# Exploring a nanobody interface with alanine--tRNA ligase

The target is alanine--tRNA ligase from a Gammaproteobacteria bacterium, possibly just one domain of it.

Target sequence: MAAALKTGRADLEERATSLATRVRQLERKLEQLQGQLAAGGAGDDPASEAQEVNGIQLLVKRFDDVDIKGLRSMMDSLRDRLGSAVVVLGGVQNSKATLLVGVSKDLTARCHAGELVGELAGKVGGKGGGRPDSAQGGGADIAGLDDALAEVPKWLSSR

Starting nanobody, numbered sequentially like the target: QVQLVESGGGLVQPGGSLRLSCAASGSISDNLEMGWYRQAPGEQRESVASMWDEDDVYYADSVKGRFTISRDNAKNTVALQMNSLKPEDTAVYYCHAWDLDDGDFHEYWGQGTQVTVSS

The two are predicted to dock like this:
């Protein structure tokens, strides 16, 4: 009895450790693939969905069922492809809205990412903040997410 | 919950140096951005420097080239090396951190440490 339990316990600990390692490996690969997918991959200019507002290139995209690390990977890939732009990502996961704003360094005098994300997060019943060039937020009112994202061009037009 | 504890403030002559340190404890997420704000008498609190990691760092224009932020992720500490200090740098310096945990934004402040630059 005791020997079988000790053997079973040690085996369970090994299986748990192995499983945790596999989960982390899969999470890293998922993040990588999400970034590749967001950037378009095949040499097409992702700017095809971007619009110009007040002389600023703006991209607003929604990606559901992506955690914040995945959205950051997508953000990084999109910013690399677009260069001088404002990029706003939003999505719903686990019944919560998440928002991510990136502002290229040449635009931070006109657009503060923390200010923008704070405005958008209010529309999903939450909070947000960050630096002039990078910010994030979220909230529980997921029904407000599409309206929040739709307000970004208007917000930007006054900058 | 995250608790922030600062140290390293003090009195220094113009041109001198100080190193501030801040330790974070509690429920530390992977997404914790840490940094420093300051508030001079009669002024609003302003951002000084912040970082996610070594490759993602922000500095206010007023401190670029003089201040260096660094972070020890293993100890969850952030430091601010302040060189070439000026009387205008006199303020209370606050450790600041924030994260986004499952769509919930959380913000944390330390108690502040006084930095005085005076001859």
């Amino acid at each position: 009895m005791a020997a079988a339990l000790k053997t079973g316990r040690a085996d369970l600990e090994e299986r748990a450790t192995s499983l945790a390692t596999r989960v982390r490996q899969l999470e890293r690969k998922l993040e990588q693939l999400q970034g590749q997918l967001a950037a378009g991959g095949a040499g097409d200019d992702p700017a095809s969905e971007a619009q110009e507002v007040n002389g600023i290139q703006l991209l607003v995209k929604r990606f559901d069922d992506v955690d914040i690390k995945g959205l950051r990977s997508m953000m990084d890939s999109l910013r690399d492809r677009l260069g001088s732009a404002v990029v706003v990502l939003g999505g719903v996961q686990n019944s919560k809205a998440t928002l991510l704003v990136g502002v290229s360094k040449d635009l931070t005098a006109r657009c503060h990412a923390g200010e923008l994300v704070g405005e958008l997060a209010g529309k999903v019943g939450g909070k947000g903040g960050g630096r002039p060039d990078s910010a994030q937020g979220g909230g529980a009112d997921i029904a407000g997410l599409d309206d929040a994202l739709a307000e970004v061009p208007k917000w930007l037009s006054s900058r | 919950q995250v608790q922030l504890v600062e140290s390293g403030g003090g009195l220094v002559q113009p041109g001198g140096s100080l190193r501030l340190s801040c330790a974070a404890s509690g429920s530390i997420s992977d997404n914790l951005e840490m940094g420093w704000y300051r508030q001079a008498p009669g002024e609003q609190r302003e951002s000084v420097a912040s970082m996610w990691d070594e490759d993602d760092v922000y500095y206010a224009d007023s401190v670029k080239g003089r201040f260096t932020i660094s972070r020890d992720n293993a100890k969850n500490t952030v430091a601010l090396q302040m060189n070439s200090l000026k009387p205008e740098d006199t303020a209370v310096y606050y450790c600041h951190a924030w994260d986004l945990d499952d769509g919930d934004f959380h913000e944390y402040w330390g108690q502040g440490t006084q930095v005085t630059v005076s001859s």

Every structure and outcome here is a computational prediction, with nothing measured in the lab.

## 1. What do W52E and L100H do?

With W52E and L100H, the binder is predicted to bind far more weakly than the starting design, our first reference. Originally, W52 in CDR2 rests against target R72 and Q136, and L100 in CDR3 against target G137. Making both more polar may cost useful packing, but the variant cannot be placed reliably.

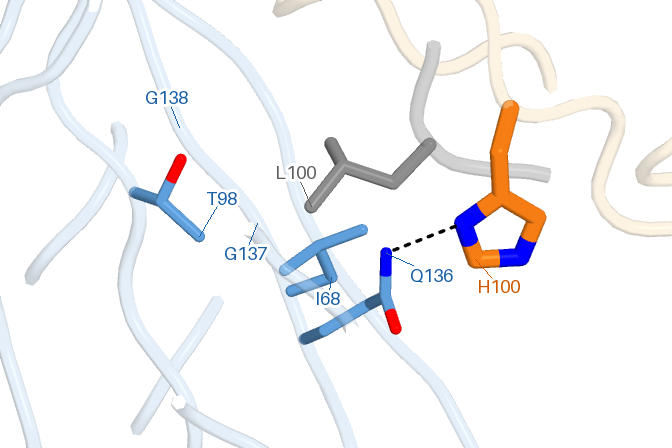
L100H near target I68, T98, Q136 and G137, with the old side chain gray, the new one orange and target residues blue. Here and below, any dashes link polar atoms that lie close in one sampled model; only those that persist from model to model count as bonds in the text.

## 2. How do D30N and F105G fare?

Computed binding drops sharply with D30N and F105G. In the reference, D30 in CDR1 forms a salt bridge with target K69, while F105 in CDR3 lies across target K127, G128 and G129. Losing the charge, the ring or both could be responsible, though the new contacts are uncertain.

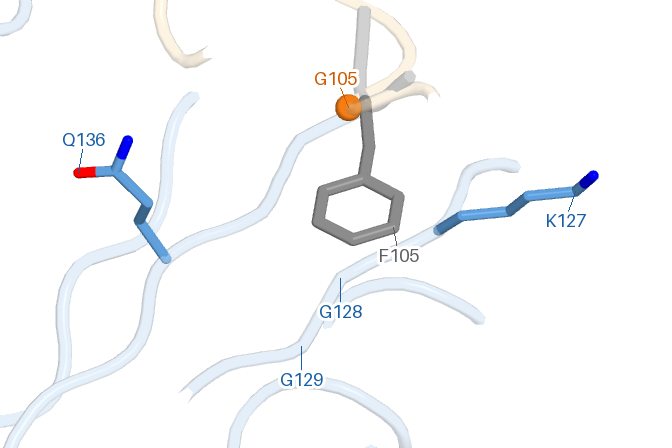
F105G, overlaid on the reference pose, beside target K127, G128, G129 and Q136.

## 3. What comes of N31G and Y58I?

N31G and Y58I make a much poorer predicted binder. N31 in CDR1 only grazes the target, whereas Y58 in CDR2 sits against target R131 and P132. Branched isoleucine may fit there less well than a flat ring, but there is no dependable model to check.

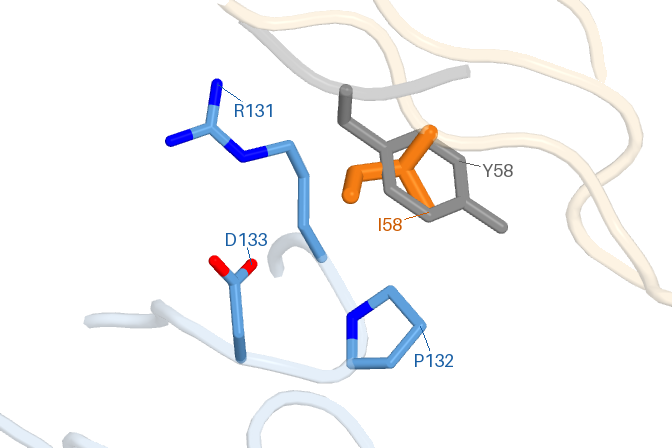
Y58I beside target R131, P132 and D133.

## 4. What happens with V57T and W98Y?

With V57T and W98Y, the binder is predicted to bind far more tightly. In CDR2, V57 only brushes target K105 and R131, while T57 makes a backbone hydrogen bond to R131. In CDR3, Y98 keeps tryptophan's packing against target G130 and Q136 but gives up G129.

The added bond may help, and a smaller ring seems sufficient, though their effects cannot be separated. Both replacements carry forward into the new reference.

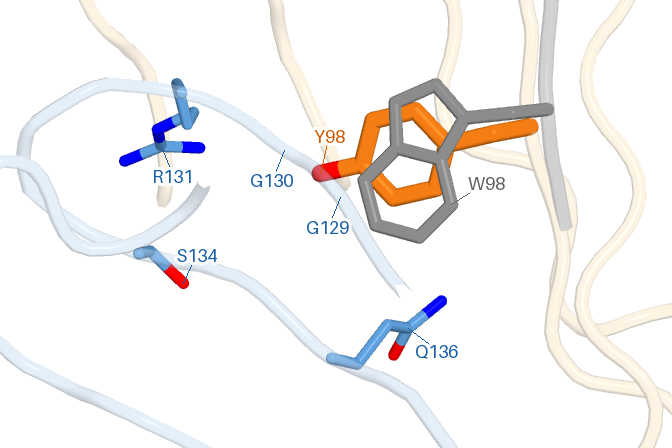
W98Y among target G129, G130, R131, S134 and Q136.

## 5. Do Y58K and G103R change anything?

Y58K with G103R is expected to hurt badly. Lysine removes the ring from target R131 and P132 and may repel that arginine. G103 in CDR3 shares a backbone hydrogen bond with target G139, a close approach that a long side chain could obstruct. No trustworthy pose emerges to confirm either idea.

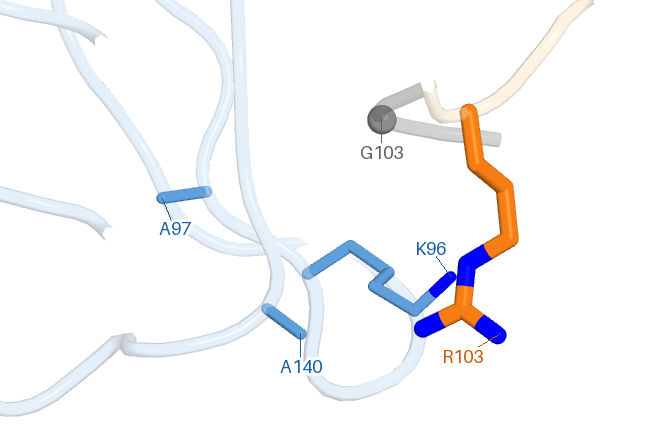
G103R, overlaid on the reference pose, near target K96, A97 and A140.

## 6. What about W52P and G103A?

Together, W52P and G103A are predicted to be strongly deleterious. Proline may distort the backbone where W52 meets target R72, and even alanine's methyl could disturb the bond to target G139. The variant's placement is too uncertain to say which matters.

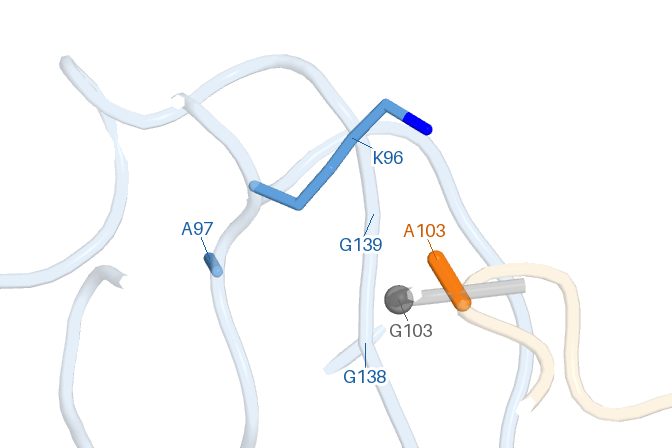
G103A, overlaid on the reference pose, near target K96, A97, G138 and G139.

## 7. Where do D99Q and G103D lead?

D99Q and G103D send computed binding far down. Binder position 99 in CDR3 skims target Q136 either way. D103 presses against target K96 and G139 but lacks glycine's backbone hydrogen bond, suggesting that extra packing is a poor substitute.

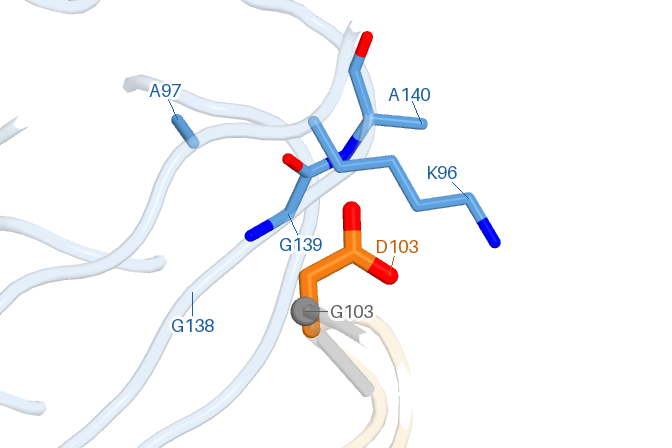
G103D beside target K96, G138 and G139.

## 8. How does the binder take E33D and D102P?

It is predicted to bind much more weakly with E33D and D102P. In the reference, E33 in CDR1 forms salt bridges with target R72 and R131, and D102 in CDR3 holds target K96 through a salt bridge and a backbone hydrogen bond. Aspartate shortens the reach, while proline removes a charge and constrains the loop. Either could matter, and the new contacts are unresolved.

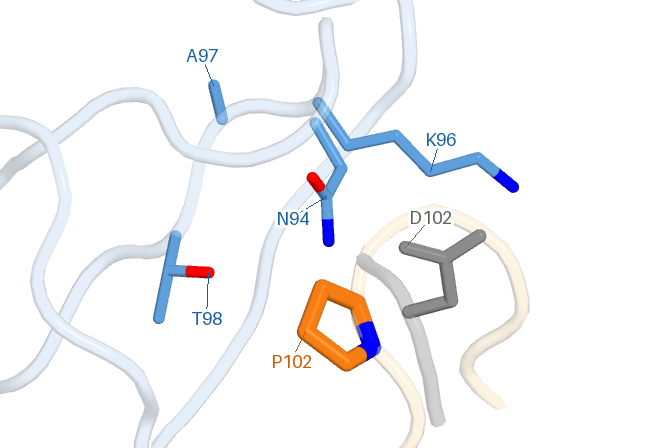
D102P near target N94, K96, A97 and T98.

## 9. What follows from D30T and Y58D?

D30T and Y58D give a far poorer predicted binder. Binder position 30 hardly meets target K69 before or after. D58 still touches target R131 and gains a salt bridge with target K105, but it loses P132 and approaches the target's negative D133. Repulsion and the missing ring may outweigh the gains, which include new hydrogen bonds from binder S50 and Y98.

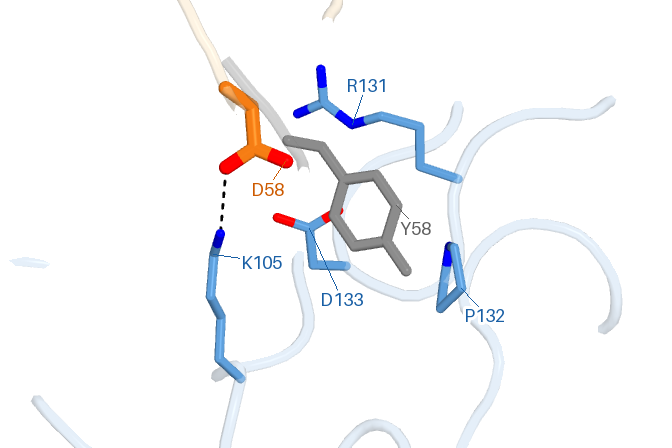
Y58D among target K105, R131, P132 and D133.

## 10. What do E33D and D99E do?

E33D with D99E is predicted to be neutral, so the reference stays. The shorter D33 loses the salt bridges to target R72 and R131, E99 still only skims target Q136, and binder S50 picks up packing against R131. Those bridges appear dispensable here, which casts suspicion on D102P in trial 8.

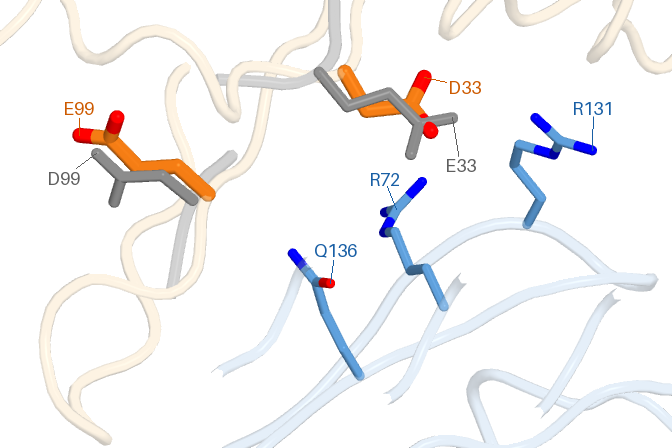
E33D and D99E with target R72, R131 and Q136.

## 11. How do Y58H and D102F fare?

Computed binding falls steeply with Y58H and D102F. H58 scarcely reaches target R131 and loses P132, and binder D56 loses its salt bridge to R131. F102 lies against target Q93 and K96, keeping the backbone hydrogen bond but not the salt bridge. New contacts from binder Y98 to target G129 and G130 apparently cannot compensate.

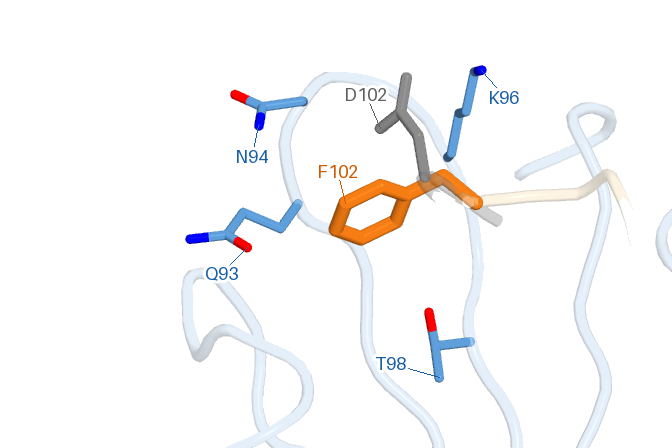
D102F beside target Q93, N94, K96 and T98.

## 12. What comes of D30T and D102S?

D30T and D102S are expected to hurt considerably. D30 has little contact with target K69 in this reference, but D102 pairs with the charge of target K96, which serine cannot do. That loss is a plausible cause, although the variant has no reliable pose.

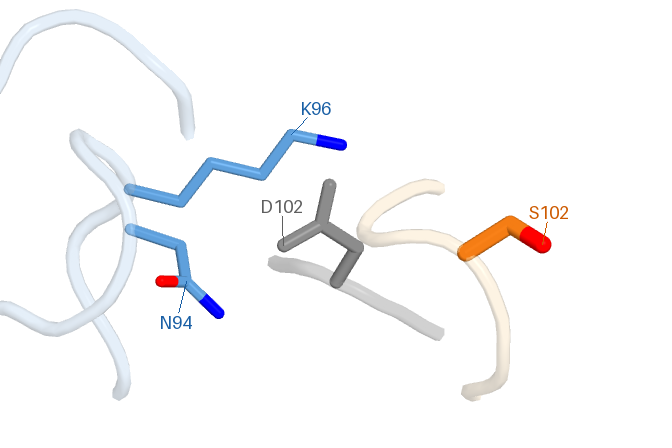
D102S near target N94 and K96.

## 13. Do D104Q and F105N change anything?

The pair D104Q and F105N is predicted to be highly deleterious. These CDR3 replacements remove an acid that bridges to target K96 and the ring covering target K127 to G129. Small, polar asparagine probably covers that strand poorly, though the complex cannot be modelled with confidence.

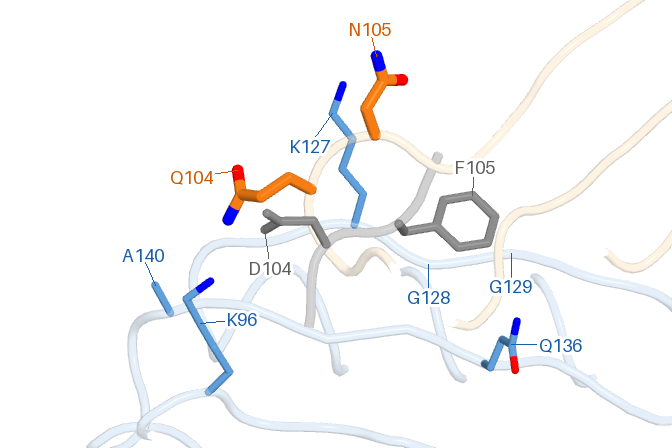
F105N and D104Q, overlaid on the reference pose, near target K96, K127, G128 and G129.

## 14. What about W52M and Y58N?

W52M and Y58N yield a much poorer predicted binder. M52 maintains packing against target R72, while N58 keeps target R131 but loses P132. Farther away, CDR3 packing rearranges and binder D102 loses its backbone hydrogen bond to target K96, so the cost may be spread across both loops.

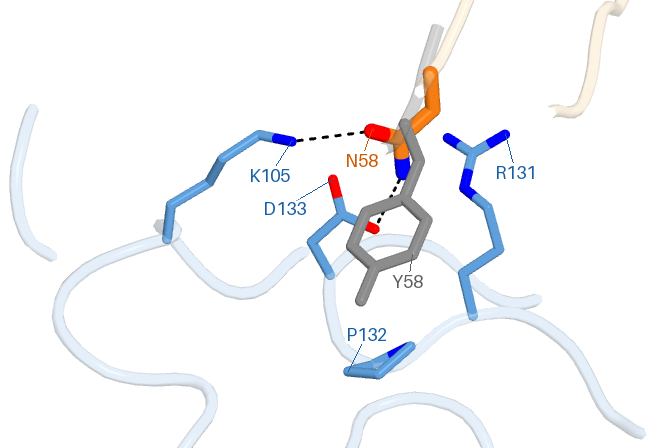
Y58N among target K105, R131, P132 and D133.

## 15. Where do W52L and D104I lead?

Computed binding goes up with W52L and D104I, and both replacements join the reference. L52 still rests against target R72, and binder N31 gains packing against target K69. I104 gives up the salt bridge to target K96 and makes no lasting contact.

Leucine seems sufficient for the arginine's hydrocarbon stem, and the lost bridge looks expendable, which points toward F105N in trial 13. Neither replacement can claim the gain alone.

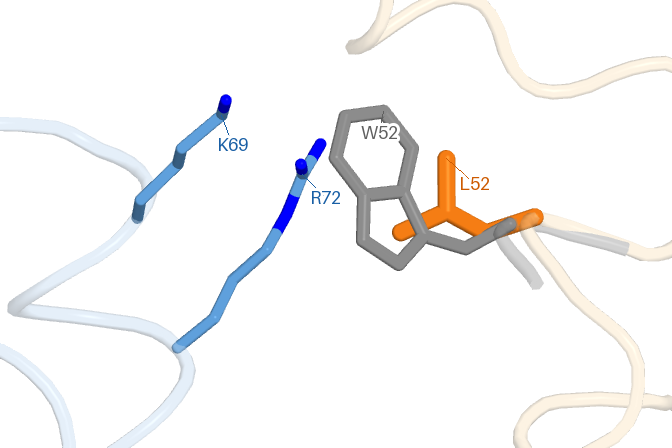
W52L beside target K69 and R72.

## 16. What happens with I28V and H106S?

With I28V and H106S, the binder is predicted to bind far more weakly, so neither is kept. These positions, in CDR1 and CDR3, have no stable target contact before or after, yet the pose moves. Binder D30 and N31 lose their hold on target K69 and R72, while binder E33 and S47 gain contacts. An effect on loop shape is possible, but the contacts do not explain the shift.

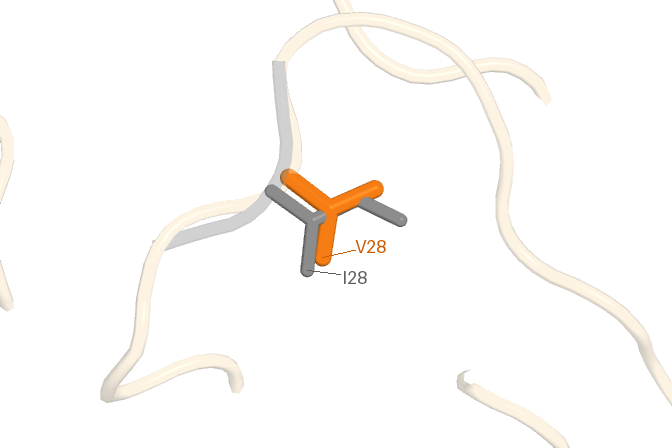
I28V, with the old binder overlaid on the new pose and no target residue near enough to draw.

## The resulting design

The best design comes from trial 15. It carries W52L, V57T, W98Y and D104I and is predicted to bind far more tightly than the start.

Final sequence: QVQLVESGGGLVQPGGSLRLSCAASGSISDNLEMGWYRQAPGEQRESVASMLDEDDTYYADSVKGRFTISRDNAKNTVALQMNSLKPEDTAVYYCHAYDLDDGIFHEYWGQGTQVTVSS

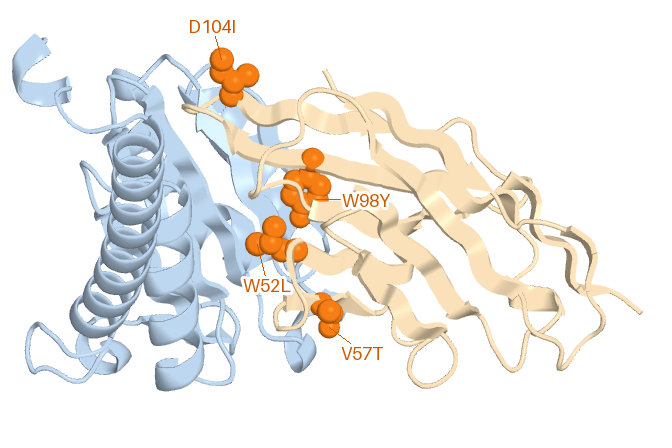
The final complex, with the target pale blue, the binder pale orange and the replaced side chains as orange spheres.

## What does this target want from a binder?

The predictions favor rings and nonpolar side chains over the target's glycine-rich strands. Binder F105 covers K127 to G129, Y98 covers G130 and Q136, and L100 meets I68, T98, Q136 and G137. In CDR2, they favor tyrosine at 58 against target R131 and P132, while leucine suffices at 52 against target R72.

The favored polar contacts are backbone hydrogen bonds from binder G103 to target G139 and from T57 to target K105 and R131. Binder acids D30, D56 and D102 pair with target K69, R131 and K96, respectively, whereas salt bridges from binder positions 33 and 104 appear optional.

Because replacements always come in pairs, these preferences are inferences. Still, the predictions argue against replacing Y58, adding a side chain at G103, stripping the ring from F105, neutralizing D30 or D102, or assuming that residues outside the interface are free to change.